# Fitting a minibinder to a response regulator receiver protein

This site on the response regulator receiver protein from Bosea sp. LC85 is a greasy patch with a charged rim. A binder has to cover the hydrophobic side chains without stranding the charges away from water. All structures and outcomes here are computed, not measured, so real binding may differ.

Target sequence: MPPDAERPVVLVVDDEPIIRMYASLLVEEAGYLAIEASTADEALAILEQRDDVRILFTDVELPGSLDGLRLVELVREKWPPVELIVTSGHVQIDPQKLPERARFFRKPYSDGEILKTLKSLPVAS

Starting binder: NEVEAFIEYLEEQIEIIKSMPPGESTQMIINFIQFLIRRLRRRLRRARRRRRRGGEEEEEEIEEELEYYREEFQAFVRNWFRRRRRRRRRR

In silico complex, binder last:
Amino acid sequence: MPPDAERPVVLVVDDEPIIRMYASLLVEEAGYLAIEASTADEALAILEQRDDVRILFTDVELPGSLDGLRLVELVREKWPPVELIVTSGHVQIDPQKLPERARFFRKPYSDGEILKTLKSLPVAS
Amino acid sequence: NEVEAFIEYLEEQIEIIKSMPPGESTQMIINFIQFLIRRLRRRLRRARRRRRRGGEEEEEEIEEELEYYREEFQAFVRNWFRRRRRRRRRR
């Protein structure tokens, strides 16, 4: 009987592979299990397949037909318990356009601020 | 040793990246490399304090991870230079 590590799952979404790797390592350092997507559509497909994702950690500047702001809106609407960490490097994000309780970080972010936020979220069960 | 050599490689990558024209991701990548170096040093130090066999297993795990990091950083550097080349249509 294996001890299941019931680590909460964080879905990391970023189209730049090396930045996605950084975010994933931060997530693992905070004690979560990281899973990755490179587009908003891939992220939605993962959310449809899994029921253990607790946090969406996403960049808003995503390529494709669905951008990260729309992704964040859809996730809050369809998966309300999922916590939201939203990052952006280029676009000045109006906080009023983010869903309630979303956490926002401008790139470049540091490991300290991300780790602190990840450890403060109420996702342990 | 392999982990220490990789840390030196990462420190060299920081210097290479600092010598490039700054881009949107420049500081993010520097932050990442600095975090990775701290993490690798912490893990190697822990591995060397453990009993011989337990420490050897932990060090092997670290070494297996190095290839993954190396591949991603090498790809990043290649793509950075490729993206920076100007394309001109010939007339």
């Amino acid at each position: 009987m294996p001890p299941d590590a019931e680590r909460p799952v964080v879905l990391v979404v970023d189209d730049e592979p090396i930045i996605r790797m950084y975010a994933s390592l931060l997530v693992e350092e905070a004690g979560y299990l990281a899973i990755e997507a490179s587009t908003a559509d891939e992220a939605l497909a993962i959310l449809e397949q899994r029921d253990d994702v607790r946090i969406l950690f996403t960049d808003v500047e995503l390529p494709g037909s669905l951008d990260g702001l729309r992704l964040v809106e859809l996730v809050r609407e369809k998966w309300p318990p999922v916590e939201l960490i939203v990052t952006s490097g280029h676009v000045q994000i109006d906080p009023q356009k983010l869903p309630e309780r979303a956490r926002f970080f401008r790139k470049p972010y540091s490991d300290g601020e991300i780790l602190k936020t990840l450890k403060s979220l109420p996702v342990a069960s | 040793n392999e982990v220490e050599a990789f840390i030196e490689y990462l420190e060299e990558q920081i210097e290479i990246i600092k010598s490039m024209p700054p881009g949107e991701s420049t500081q993010m990548i520097i932050n990442f490399i600095q975090f990775l170096i701290r993490r690798l040093r912490r893990r190697l130090r822990r591995a060397r304090r453990r009993r011989r066999r337990g420490g050897e297993e932990e060090e092997e795990e670290i070494e297996e991870e190095l290839e993954y990091y190396r591949e991603e950083f090498q790809a990043f550097v290649r793509n950075w230079f490729r993206r920076r080349r100007r394309r001109r249509r010939r007339r």

The binder uses helix 2 (including positions 24 to 50) and helix 3 (including 59 to 76). Swapped residues are always the binder's, and the partners they touch are the target's.

## 1. I29V, F32L, R39Y, E72D

Initially, Ile29 touches Ile18, Phe32 spans Ile18, Met21, Tyr22 and Leu25, Arg39 pairs with Glu29, and Glu72 rests on Met21. Predicted affinity falls sharply. Val29 loses contact, Leu32 keeps only Ile18 and Tyr22, Tyr39 trades the salt bridge for Leu25, and Asp72 shifts to Pro17. Thinner packing and lost charge pairing probably both contribute.

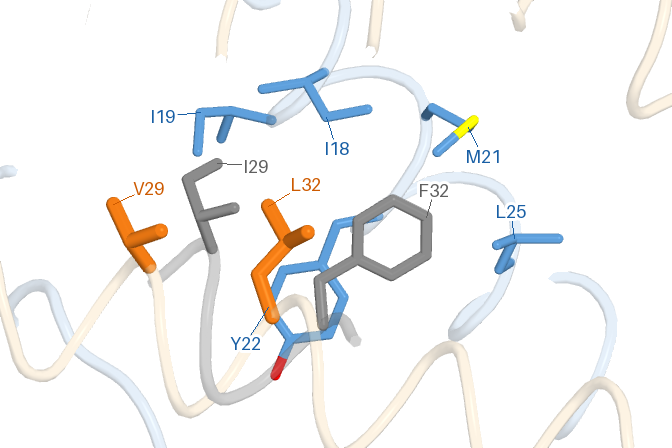
F32L and I29V near target Ile18, Met21, Tyr22 and Leu25, with old side chains gray, new ones orange and target residues blue. Here and below, any dashes link polar atoms that lie close in one sampled model; some don't hold up in repeat predictions, and the text doesn't count them.

## 2. F32H, F35Y

Phe32 covers the middle of the patch, while Phe35 contacts Tyr22, Leu25, Leu26, Glu29 and Asp111. This design is predicted to bind far worse. Both replacements lose Leu25, although Tyr35 hydrogen-bonds to Glu29. Burying polar groups here likely costs more than that bond repays.

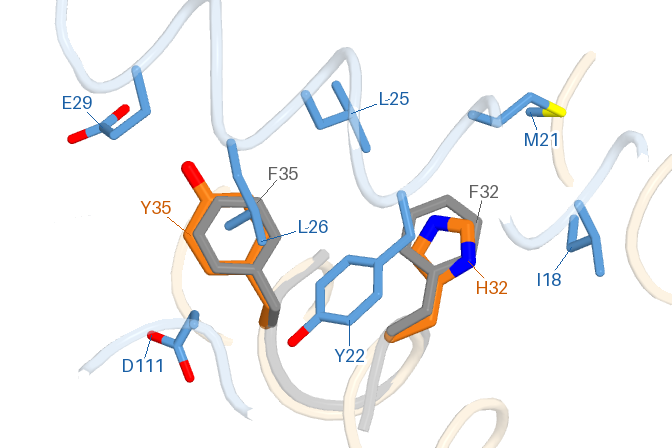
F35Y and F32H with target Met21, Tyr22, Leu25 and Glu29.

## 3. E24I, S25I, Y69L, E72K

Glu24 and Ser25 hydrogen-bond to His90 and Glu16 respectively; Tyr69 and Glu72 share Met21, with Tyr69 also reaching Leu25. Predicted affinity holds about level, and the starting design stays. Ile24 meets Gly89 and Lys107, Lys72 keeps Met21, and Leu69 loses it. Gains and losses may cancel.

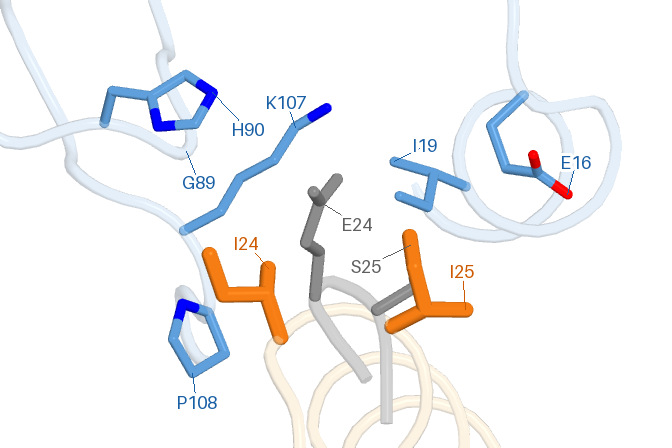
E24I and S25I near target Glu16, Gly89, His90 and Lys107.

## 4. E24D, F35I, Y68F, F76L

Glu24 holds His90, Phe35 stretches from Tyr22 to Asp111, Tyr68 touches Met21, and Phe76 touches Ile18. Predicted affinity drops steeply. Asp24 and Phe68 disengage, and Ile35 retains only Tyr22 and Leu26. Leu76 adds Pro17 and Met21, apparently too little to compensate.

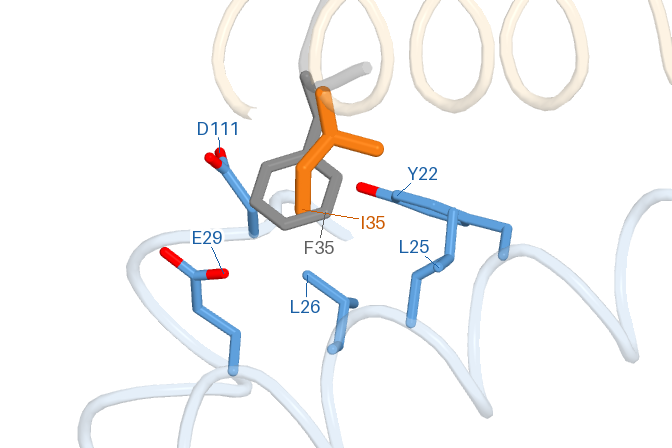
F35I facing target Tyr22, Leu25, Leu26, Glu29 and Asp111.

## 5. E24I, S25I, R38K, E59L

Glu24 and Ser25 bond to His90 and Glu16, Arg38 pairs with Asp111, and Glu59 has no stable partner. The design is predicted to bind better, so all four swaps carry forward. Ile24 lies against Gly89, His90 and Lys107, Lys38 preserves the salt bridge, and Ile25 and Leu59 make no lasting contact. Hydrophobic packing at 24 plausibly helps, but both isoleucines were also in design 3, so the accompanying swaps seem to matter.

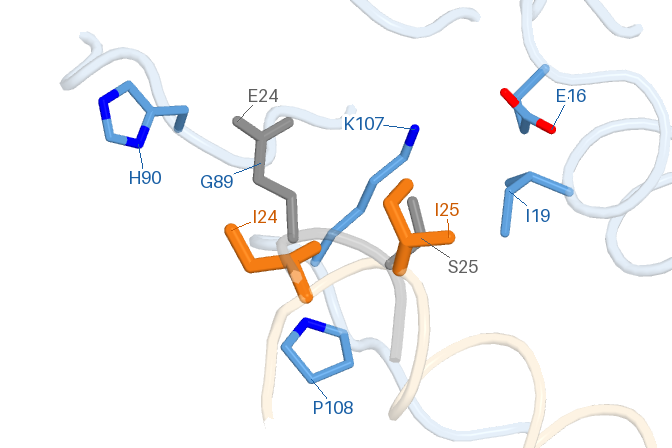
E24I and S25I beside target Glu16, Gly89, His90 and Lys107.

## 6. R39Q, E72D

In the best design so far, Arg39 touches Leu25 and pairs with Glu29, while Glu72 leans on Met21. Predicted affinity falls a long way. The binder cannot be placed reliably, so contacts cannot explain why.

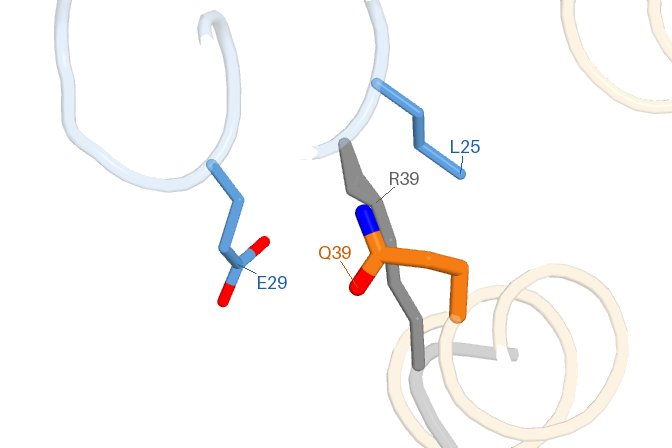
R39Q laid onto the earlier design's pose, near target Leu25 and Glu29.

## 7. R50A, E72R

Arg50 has no regular partner, and Glu72 touches Met21. Predicted affinity rises, making this the best design so far. Arg72 keeps Met21 and forms a salt bridge with Glu36, despite the nearby positive charge of target Arg20. Binder Leu36 also picks up Leu25. Arginine's long stem and charged tip likely suit this boundary between grease and charge, though R50A could contribute.

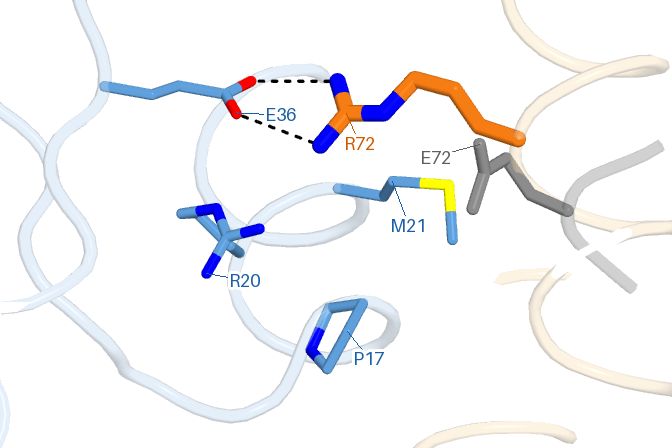
E72R among target Pro17, Arg20, Met21 and Glu36.

## 8. R39L, R72K

Arg39 and Arg72 pair with Glu29 and Glu36 respectively. With both replaced, the design is predicted to bind worse. Leu39 touches Leu25 and Glu29 but offers no charge, while Lys72 only grazes the target. The lost salt bridges are the likely cause, even though binder Arg43 now reaches Glu29.

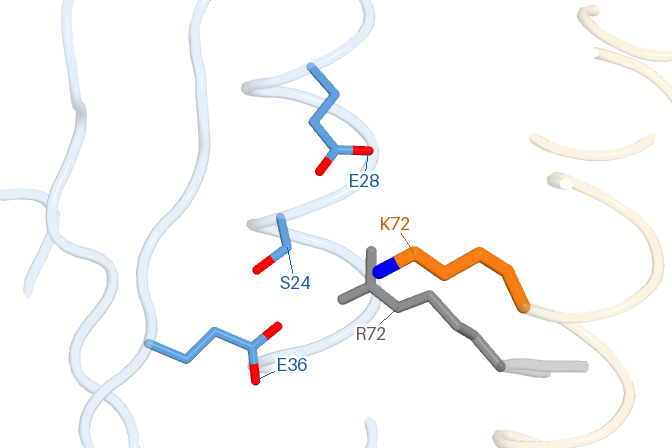
R72K near target Ser24, Glu28 and Glu36, with the old binder laid onto the new pose.

## 9. M28E, F32M, R39L, F76L

Met28 nestles among Ile19, Tyr22, Pro108 and Tyr109; Phe32 covers the central patch, Arg39 pairs with Glu29, and Phe76 touches Ile18. Predicted affinity falls. Glu28 gains a salt bridge to Lys107 but loses Tyr22 and Tyr109, Met32 loses Met21 and Leu25, and Leu39 scarcely makes contact. The new charge pair probably cannot replace so much packing.

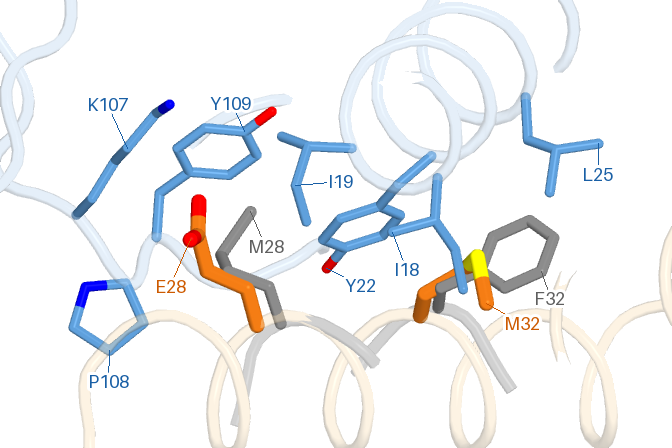
M28E and F32M with target Tyr22, Leu25, Lys107 and Tyr109.

## 10. K38R, Y68K

Lys38 pairs with Asp111, and Tyr68 brushes Glu36. Predicted affinity is essentially unchanged, and neither swap is kept. Arg38 holds the same bridge, suggesting either positive residue serves. Lys68 pairs with target Glu28 to no evident benefit.

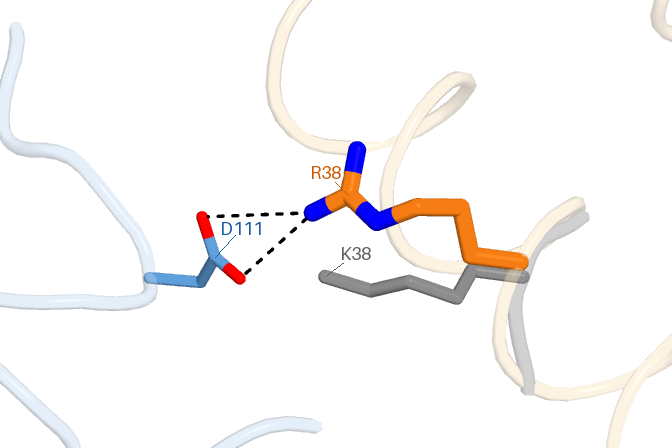
K38R opposite target Asp111.

## 11. N31V, F32W, F35Y, E61D

Asn31 touches Tyr22 and hydrogen-bonds to the Tyr109 backbone, both phenylalanines cover Tyr22 and Leu25, and Glu61 has no stable partner. The result is predicted to bind much worse. Val31 cannot make the backbone bond, and both new rings lose Leu25, as in design 2. Ring shape and polarity seem to count for more than bulk.

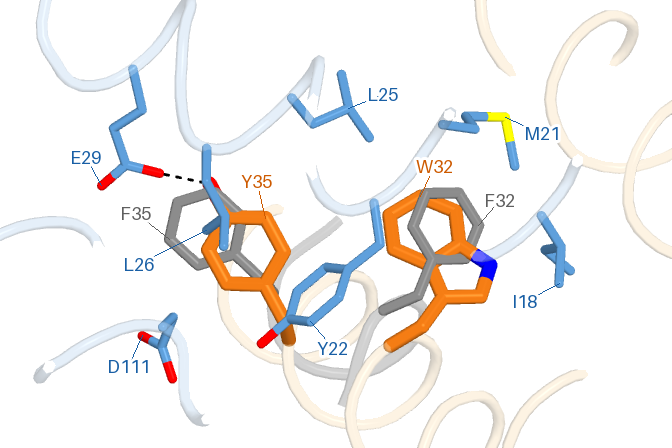
F35Y and F32W against target Ile18, Tyr22, Leu25 and Glu29.

## 12. I24L, F35L

Ile24 contacts Gly89 and Lys107, while Phe35 now extends to Leu115. Predicted affinity stays about the same, leaving the best design so far in place. Leu24 settles on Lys107 and Pro108; Leu35 keeps Tyr22, Leu25, Leu26 and Glu29. Retaining Leu25, which isoleucine and tyrosine lose, may explain why leucine is tolerated at 35.

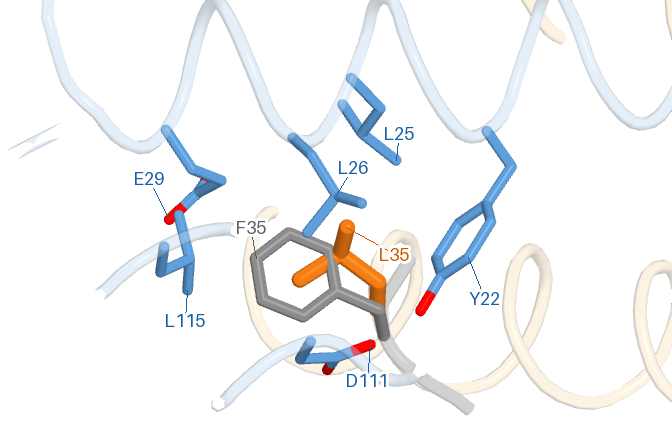
F35L with target Tyr22, Leu25, Leu26 and Leu115.

## 13. I29A, K38N, R42I, Y69F

Ile29 touches Ile18, Lys38 pairs with Asp111, Arg42 with Glu29, and Tyr69 covers Met21 and Leu25. Here predicted affinity falls. Ala29 hardly reaches Ile18, and the other replacements lose steady contact. Missing salt bridges and reduced packing could each be responsible.

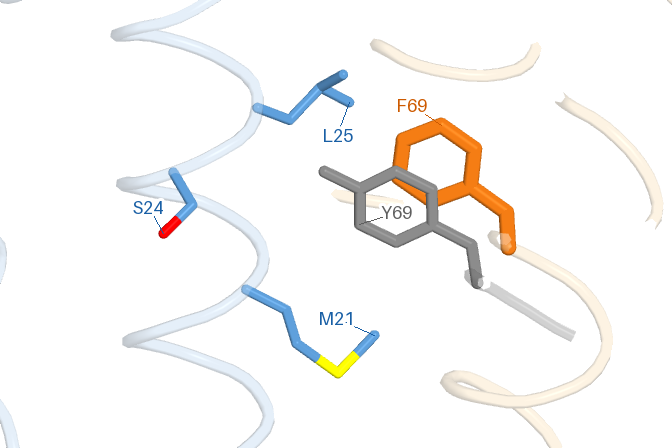
Y69F near target Met21, Ser24 and Leu25.

## 14. I29W, K38H, R42N, F76W

Ile29 and Phe76 share Ile18, while Lys38 and Arg42 engage Asp111 and Glu29. This combination is predicted to bind worse. Of the replacements, only Trp29 holds its contact, and binder Arg72 also loses Glu36. Weaker pairing with the acidic rim is again a plausible cause.

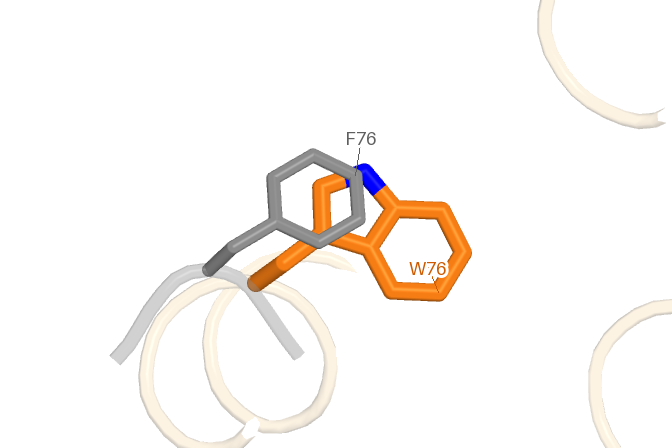
F76W with the old binder laid onto the new pose and no target residue close enough to draw.

## 15. I24Y, N31S, R42A, R72N

Ile24 touches Gly89 and Lys107, Asn31 bonds to Tyr109, and Arg42 and Arg72 pair with Glu29 and Glu36. Predicted affinity goes down. Tyr24 keeps the same partners, but the backbone bond and both salt bridges disappear, which points toward the shortened side chains.

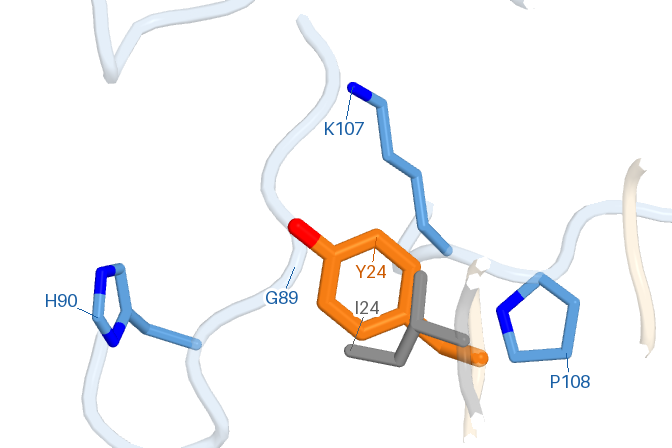
I24Y beside target Gly89, His90, Lys107 and Pro108.

## 16. I24L, Q27Y, M28Q, R72F

Ile24 meets Gly89 and Lys107, Gln27 touches Pro108, Met28 lies among hydrophobic residues, and Arg72 pairs with Glu36. A large fall in predicted affinity follows. The first three positions keep their partners, and Gln28 even bonds to the Tyr109 backbone, while Phe72 touches Pro17 and Met21. Burying an amide and losing the Glu36 bridge are the likely costs.

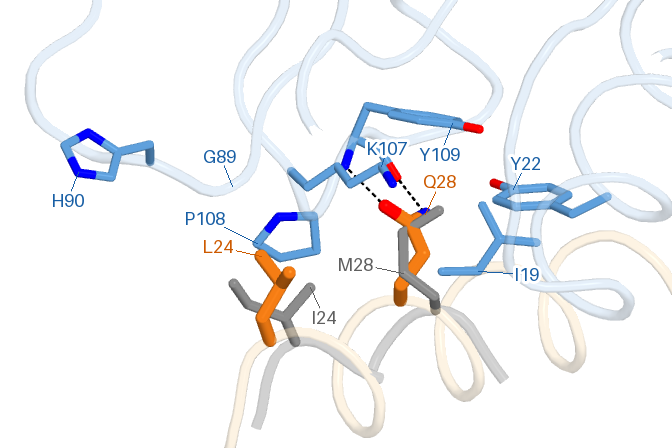
M28Q and I24L among target Ile19, Tyr22, Lys107 and Tyr109.

## 17. K38Y, E61S, E65H, Y69L

Lys38 pairs with Asp111, Glu61 is unengaged, Glu65 skims Leu25, and Tyr69 covers Met21 and Leu25. The design is predicted to bind worse. Leu69 only brushes Met21, and the other replacements find no stable partner. Since design 3 accommodates Y69L, the lost Asp111 bridge may contribute, along with binder Arg72 letting go of Glu36.

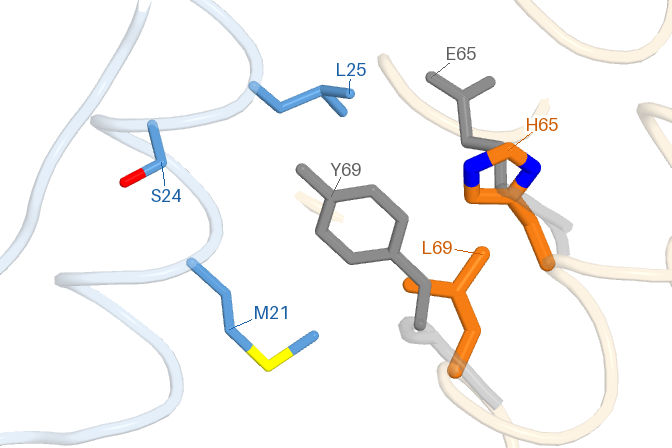
Y69L and E65H near target Met21, Ser24 and Leu25.

## What the target wants

The best overall is design 7, which carries E24I, S25I, R38K, R50A, E59L and E72R. It is predicted to bind better than the start, with a confidently modelled interface.

Final binder: NEVEAFIEYLEEQIEIIKSMPPGIITQMIINFIQFLIKRLRRRLRRARRARRRGGEEELEEIEEELEYYRERFQAFVRNWFRRRRRRRRRR

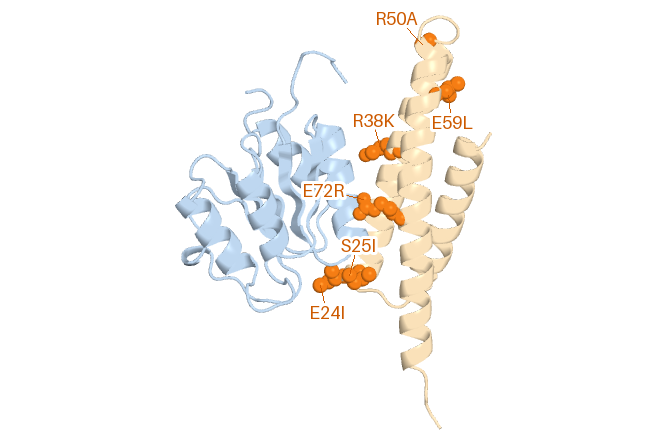
The final complex, with the target pale blue, the binder pale orange and side chains changed from the start as orange spheres.

The predictions favor a hydrophobic core on binder helix 2: Met28 against target Ile19, Tyr22, Pro108 and Tyr109, Ile29 on Ile18, and Phe32 and Phe35 both reaching Leu25. Leucine appears acceptable at 35, and isoleucine or leucine suits 24. Binder Asn31 adds a hydrogen bond to the target backbone, while binder Tyr69, Phe73 and Phe76 extend the cover from helix 3.

Around that core, they favor long, positive side chains: lysine or arginine at 38 for target Asp111, arginines at 39 and 42 for Glu29, and arginine at 72 for Glu36.

They disfavor polar groups at 28, 32 and 35, swaps that pull 32 or 35 off target Leu25, and removing several rim salt bridges together. Every design combines swaps, so these preferences for individual positions remain inferences.